Substitutions in a minibinder designed against a Bacteroidales thioesterase family protein

The starting design is a helical, 84-residue minibinder that rests its fourth helix against strands and neighboring loops of a thioesterase family protein from Bacteroidales. All structures and binding effects described here are computed, not measured.

Target sequence: MTNLKAFQDYYPEAFGHCFGCGAENPHGLHIKSYWNDDANDATIAFYTPQPYHTGGYPGYVYGGLIAAILDCHGNGTAAAAGYRFHGRAMGSLPALRYVTASLQLDYLKPTPMGMTLELHARILEVTARKVRMELWLTAAGVVTVKAQMVSVALPPSP

Starting binder sequence: DALRAQYNSPEGKELREKFLSALSQKDPKAAEFLAEFLGVLVSGLPSRIERIRTAHEFEQIIRENIIDNGMSISFDEAFERFLQ

This is the structural model for those sequences.
Amino acid sequence: MTNLKAFQDYYPEAFGHCFGCGAENPHGLHIKSYWNDDANDATIAFYTPQPYHTGGYPGYVYGGLIAAILDCHGNGTAAAAGYRFHGRAMGSLPALRYVTASLQLDYLKPTPMGMTLELHARILEVTARKVRMELWLTAAGVVTVKAQMVSVALPPSP
Amino acid sequence: DALRAQYNSPEGKELREKFLSALSQKDPKAAEFLAEFLGVLVSGLPSRIERIRTAHEFEQIIRENIIDNGMSISFDEAFERFLQ
């Protein structure tokens, strides 16, 4: 069992200032993603919105925040999938870094404020440079948002 | 319970001390010590998902009260509030 190290904890320092997941950005969301033990192609992250993350209707989470946290979880999942596809240890050089090629969200129900949210991904397809996945968010066991995402690998960095 | 036993274990105490020392020195290793401490803290919980969720929720309390607000409460106070 790993020492509870998230996919984003393996990112090179050059990526540490990312708003979504960078450990060195004090204003960042700090999303941390993990393999879900229940399935080899499923991942999970947890996120607890702050009171100031409300949308236009009090008591519900801003839809743009939901897009941001799912995007970050998706790119973390893509990195993990990419390292696994190439048979490489997480964090090994040259670094694999992914960016969003597409993210399509369906907001099914309002997401209530005041609780820890679960961010889920299921990897659907992995190629040398692309990862396609589905994402969903649950609040108290209820799916409120679903998404489809394609992440693409950047050229290797030193 | 399982959380309190690990919190008070020799490993738990050592990692909290290393985290606080590194944090006060603005040493980037602080994040590593916190991650290691959270892993020890939750190691007695029965499922991996419970361990991850619990670590996330306690880390949020540490970030809000210790990291971002200049150690506004002690680590022990943060832990006792988390258990409630």

At the center of the interface, binder I49, I52, R53 and H56 cover a patch formed by target Y34, I44, F46, Y47 and T116. Around it, binder R48, R53 and E59 form salt bridges with target D37, E118 and K32, respectively. Each variant is made from, and compared with, the best design so far, called the working design.

The variant V42Y/R48S/I52V changes a valine with no stable target contact, an arginine that engages target W35 and D37, and an isoleucine lying against target Y34 and F46. The combination is predicted to disfavor complex formation strongly and is not kept. No reliable bound arrangement emerges, so contacts cannot show which substitution is responsible.

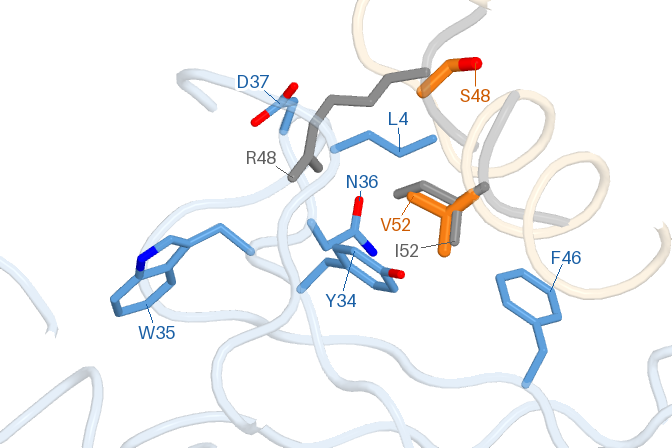
Binder I52V and R48S near target Y34, W35, D37 and F46, with old side chains gray, new ones orange and target residues blue. Here and below, any dashes link polar atoms that lie close in one sampled model; the text goes by what most predictions agree on, which may be fewer bonds.

E64A replaces a glutamate that hydrogen-bonds to target Q50. Under this substitution, predicted binding is about the same, and E64 stays. Alanine makes no lasting contact, which suggests that the hydrogen bond is worth little, as is common where water can replace a polar partner.

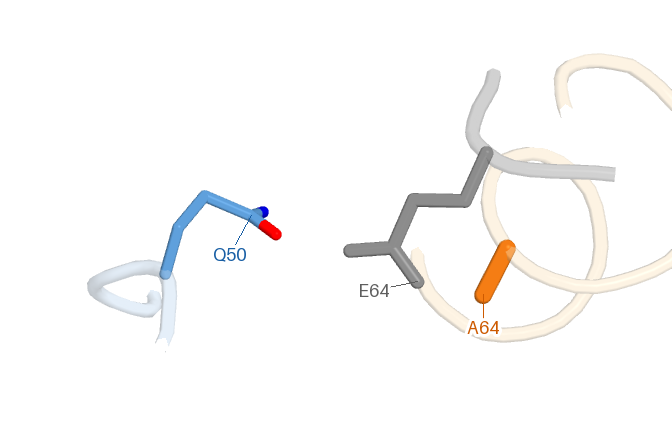
Binder E64A beside target Q50.

A35H alters a helix 3 alanine that only grazes target N3. Given this histidine, the binder is expected to bind much as before, and the substitution is not retained. H35 hydrogen-bonds to target K32 while binder E59 loses its salt bridge to that lysine, so gain and loss may cancel.

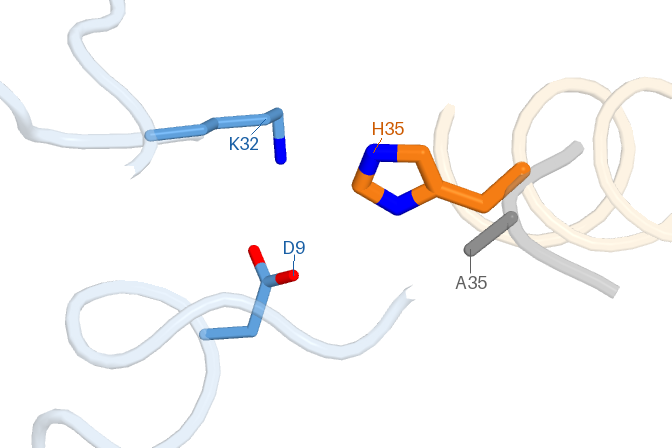
Binder A35H with target D9 and K32.

In I49K/H56Y/E59R, the original isoleucine touches target I44, the histidine meets target F46 and Y47 and hydrogen-bonds to T48, and the glutamate pairs with target K32. This variant is predicted to enhance affinity and becomes the working design. K49 keeps target I44, adds F46 and forms a salt bridge with E118. Y56 spreads across target F46, Y47 and T116 and hydrogen-bonds to the T48 backbone, while R59 lies against target K32 and hydrogen-bonds to Y34.

Nearby, binder R48 shifts its salt bridge from target D37 to D38 and its backbone partner from W35 to D37, and binder E57 loses a hydrogen bond to target T116. Lysine and tyrosine both combine a nonpolar body with a polar tip, which plausibly suits a hydrophobic patch with a polar rim, but no single substitution can be credited.

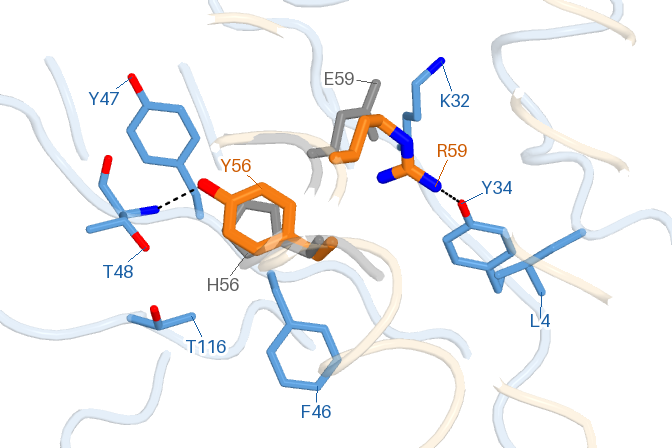
Binder H56Y and E59R with target K32, Y34, F46, Y47, T48 and T116.

K49V/R53S/A55M replaces the lysine and arginine that both contact target F46 and pair with E118, along with an alanine just within reach of target L4. With these changes, affinity is expected to decrease sharply, and the variant is set aside. V49 makes only glancing contacts, S53 retains target F46 but not T116, and neither pairs with E118. M55 settles against target L4 and Y34, apparently too little to offset the lost packing and charge pairing.

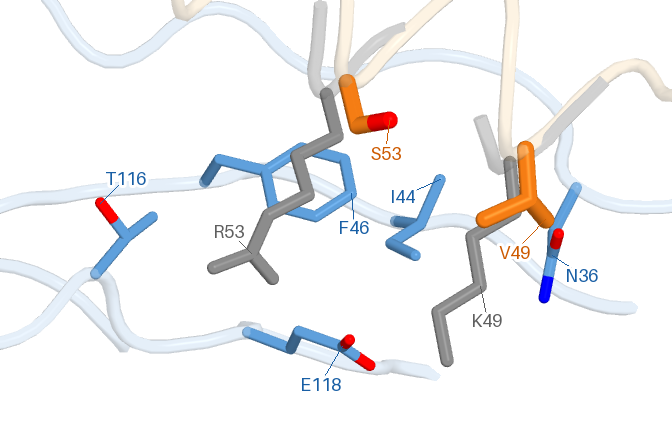
Binder K49V and R53S with target I44, F46, T116 and E118.

E36Q neutralizes a helix 3 glutamate that brushes target T2 and N3. It is predicted to leave complex formation essentially unaffected, and the working design stands. Glutamine makes the same faint contacts, suggesting that the charge matters little here.

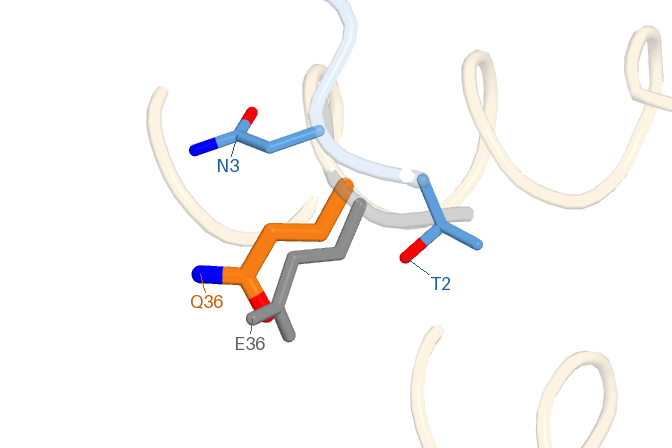
Binder E36Q beside target T2 and N3.

A35F/I52H/Y56F changes an alanine whose backbone now hydrogen-bonds to that of target L4, the isoleucine against target Y34 and F46, and the tyrosine bonded to the target T48 backbone. Under these substitutions, predicted binding is far worse, and none is kept. The binder cannot be placed with confidence. A polar histidine against aromatic rings, the missing tyrosine hydroxyl or added bulk at position 35 could each contribute.

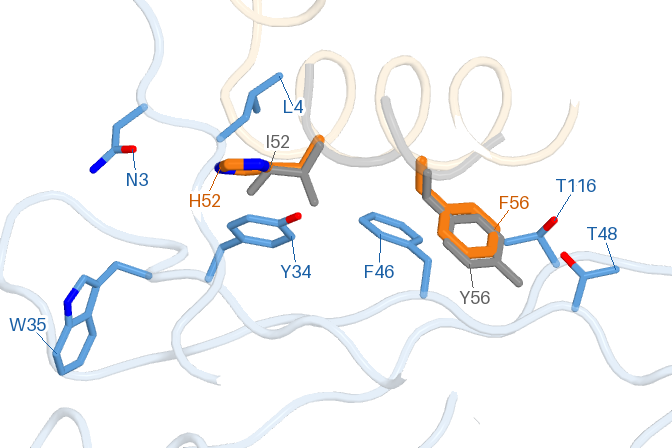
Binder I52H and Y56F with target Y34, F46, T48 and T116.

In R48S/I52V/R53M, the outgoing R48 engages target N36, D37 and D38, I52 meets target Y34 and F46, and R53 reaches target F46, T116 and E118. Given these substitutions, the binder is predicted to bind worse, so the working design is unchanged. S48 hydrogen-bonds to target N36 and the D37 backbone, V52 keeps the aromatic contacts and adds target I44, and M53 touches only target F46. Since valine appears to be accommodated, the lost salt bridges to target D38 and E118 and the lost T116 contact are plausible causes.

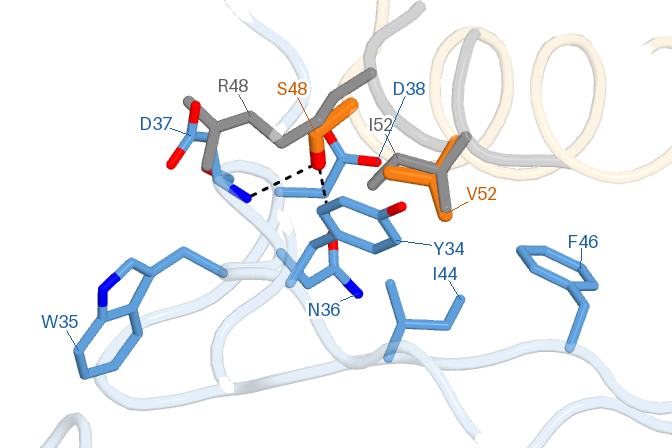
Binder R48S and I52V with target Y34, N36, D37, D38, I44 and F46.

E36D/I52N/Y56F alters the glutamate skimming target T2 and N3, the isoleucine on target Y34 and F46, and the tyrosine spanning target F46, Y47, T48 and T116. Compared with the working design, it is predicted to reduce affinity greatly and is discarded. There is no dependable model of the complex to inspect. Like A35F/I52H/Y56F, it combines a polar residue at position 52 with loss of the hydroxyl at 56, so these effects cannot be separated.

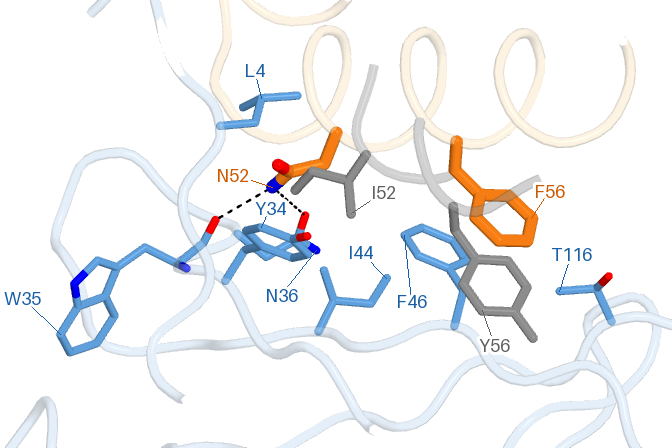
Binder I52N and Y56F with target Y34, I44, F46 and T116.

K29A shortens a helix 3 lysine that has no persistent contact with the target. With this change, affinity is expected to stay about level, and the working design stands. Alanine likewise makes no stable contact. Elsewhere, binder E32 gains a salt bridge with target K5 and binder R48 loses its packing against target D37, with no evident net effect.

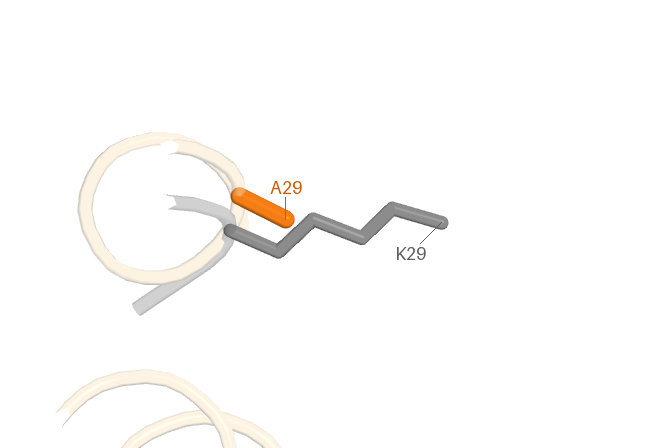
Binder K29A, with no target residue close enough to be drawn.

A35P replaces the alanine that shares a backbone hydrogen bond with target L4. The substitution is predicted to favor complex formation and is carried forward. Proline preserves that bond and also nestles against target L4 and K5. Its compact ring probably adds useful nonpolar contact with this N-terminal loop, and its rigidity may help too.

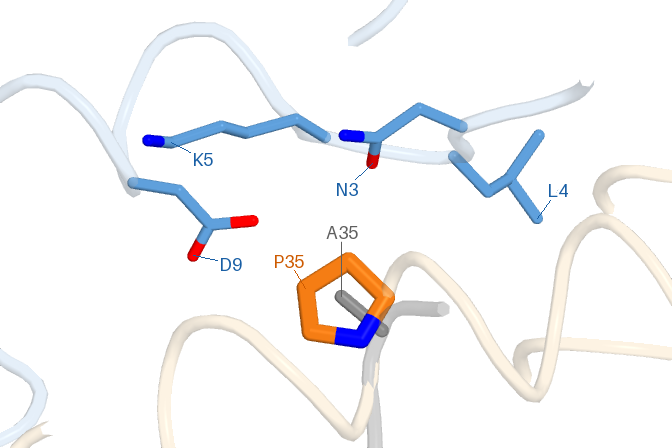
Binder A35P with target N3, L4, K5 and D9.

R53I replaces an arginine that, in the current model, rests on target F46 and T116. Under R53I, predicted binding is worse, and arginine is retained. Isoleucine reaches only target F46. Binder Y56 also loses packing against target T48 and T116, and binder R59 trades its hydrogen bond with target Y34 for a salt bridge with D9, close to the like-charged K32. Serine, methionine and isoleucine at position 53 all miss target T116, suggesting that arginine's reach is useful.

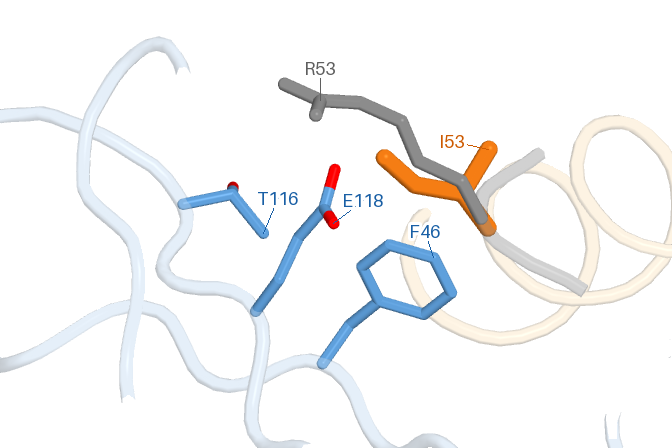
Binder R53I with target F46, T116 and E118.

E36S/R48K/R63E changes the glutamate near target T2 and N3, the arginine engaging target N36, D37 and D38, and the arginine against target H30. Given this set, the binder is predicted to bind worse, and the variant is not adopted. S36 remains marginal, E63 scarcely reaches target H30, and K48 only hydrogen-bonds to the target W35 backbone. Positive charge alone thus seems insufficient to reproduce the contacts of R48, although R63E may share in the loss.

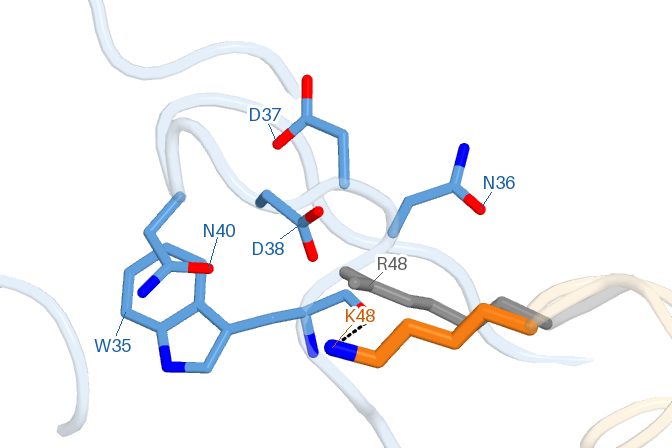
Binder R48K with target W35, N36, D37 and D38.

P35S/Y56K/E57H replaces the proline against target L4 and K5, the tyrosine across target F46, Y47, T48 and T116, and a glutamate lightly touching target T116. With these substitutions, affinity is expected to fall steeply, and the working design is unchanged. The placement of the binder becomes uncertain, leaving no contacts to interpret. Removing both rings plausibly weakens packing from helices 3 and 4 at once.

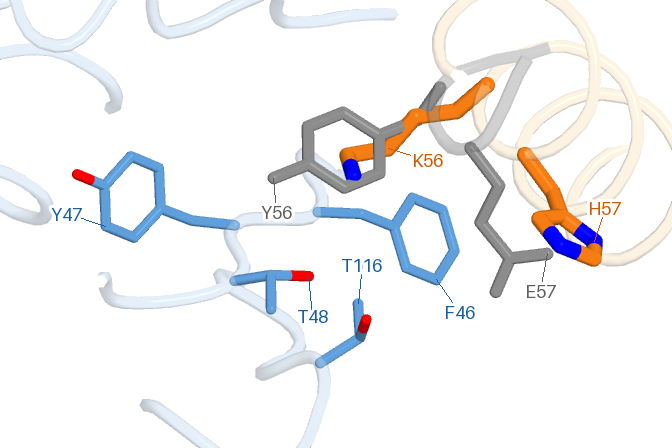
Binder Y56K and E57H with target F46, Y47, T48 and T116.

K29A/E36Q/L41V lies entirely in helix 3, where K29 and L41 have no stable target contact and E36 grazes target T2 and N3. The combination is predicted to favor complex formation and becomes the working design. Q36 now sits against target N3, while A29 and V41 remain without steady partners. K29A and E36Q were each neutral before P35 was introduced, so the gain may come from L41V, from the combination or from the changed background. The contacts do not settle this.

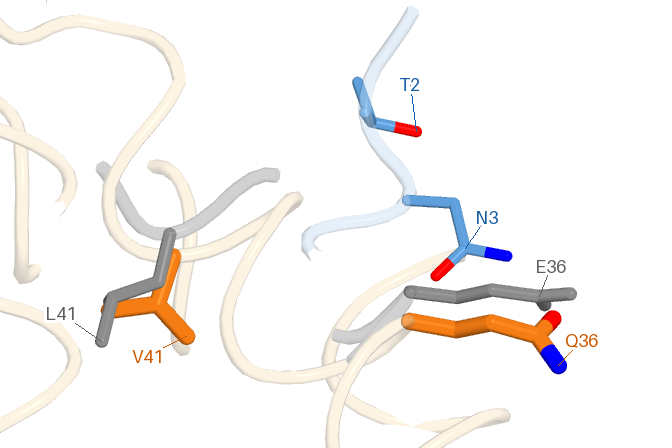
Binder E36Q and L41V with target T2 and N3.

Y56I replaces the tyrosine that covers target F46, Y47, T48 and T116 and hydrogen-bonds to both the backbone and side chain of T48. Compared with the working design, it is predicted to reduce affinity greatly, and tyrosine stays. Isoleucine contacts target K32, Y34 and F46 instead and cannot supply those hydrogen bonds. Binder R59 again gives up target Y34 for D9, near K32. This single substitution suggests that the tyrosine anchors the interface, though it does not distinguish the ring's contribution from the hydroxyl's.

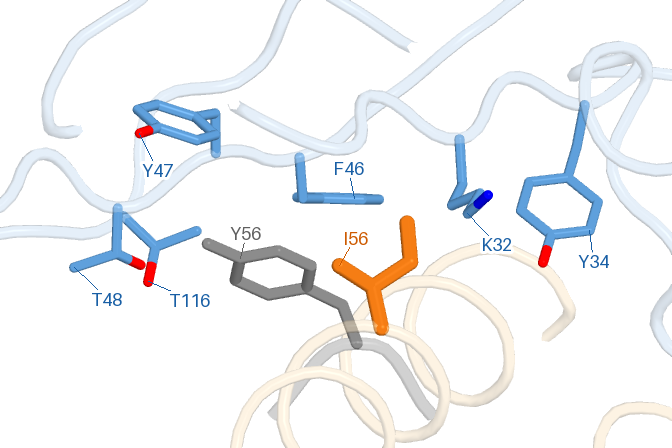
Binder Y56I with target K32, Y34, F46, Y47, T48 and T116.

The best design overall carries K29A/A35P/E36Q/L41V/I49K/H56Y/E59R. It is predicted to bind far better than the starting design, and its interface is modelled with confidence.

Final binder sequence: DALRAQYNSPEGKELREKFLSALSQKDPAAAEFLPQFLGVVVSGLPSRKERIRTAYEFRQIIRENIIDNGMSISFDEAFERFLQ

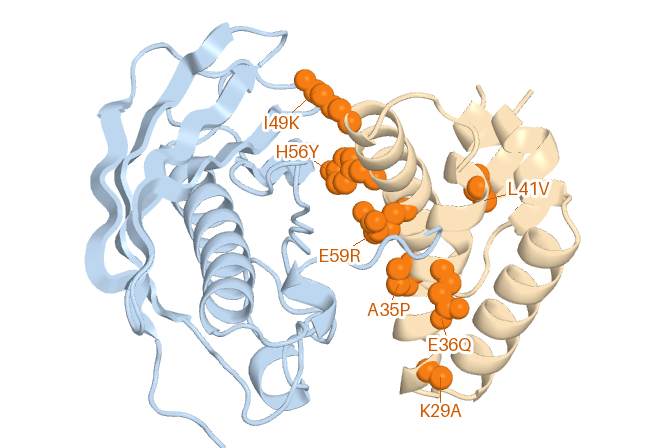
The final complex, with the target pale blue, the binder pale orange and side chains that differ from the start shown as orange spheres.

For this target, the predictions favor a helix that covers the patch around target F46 with nonpolar surface while reaching the polar groups at its edge. On the binder, that means tyrosine at 56 to pack there and hydrogen-bond to target T48, and an aliphatic residue such as isoleucine at 52 against target Y34 and F46. Long basic side chains surround this center: R48 for target N36 to D38, K49 for target I44 and E118, R53 for target F46 and T116, R59 for target Y34 and R63 for target H30. Of these basic residues, only R53 is supported by a single substitution. On helix 3, proline is favored at 35 against target L4, with Q36 and S43 meeting target N3 and T2.

The predictions disfavor isoleucine at binder position 53 or 56. On the less direct evidence of combined substitutions, they also argue against other replacements of Y56, polar residues at 52, and giving up the long basic side chains at 48, 49 and 53, even for lysine at 48. Binder K29 and E64 appear dispensable.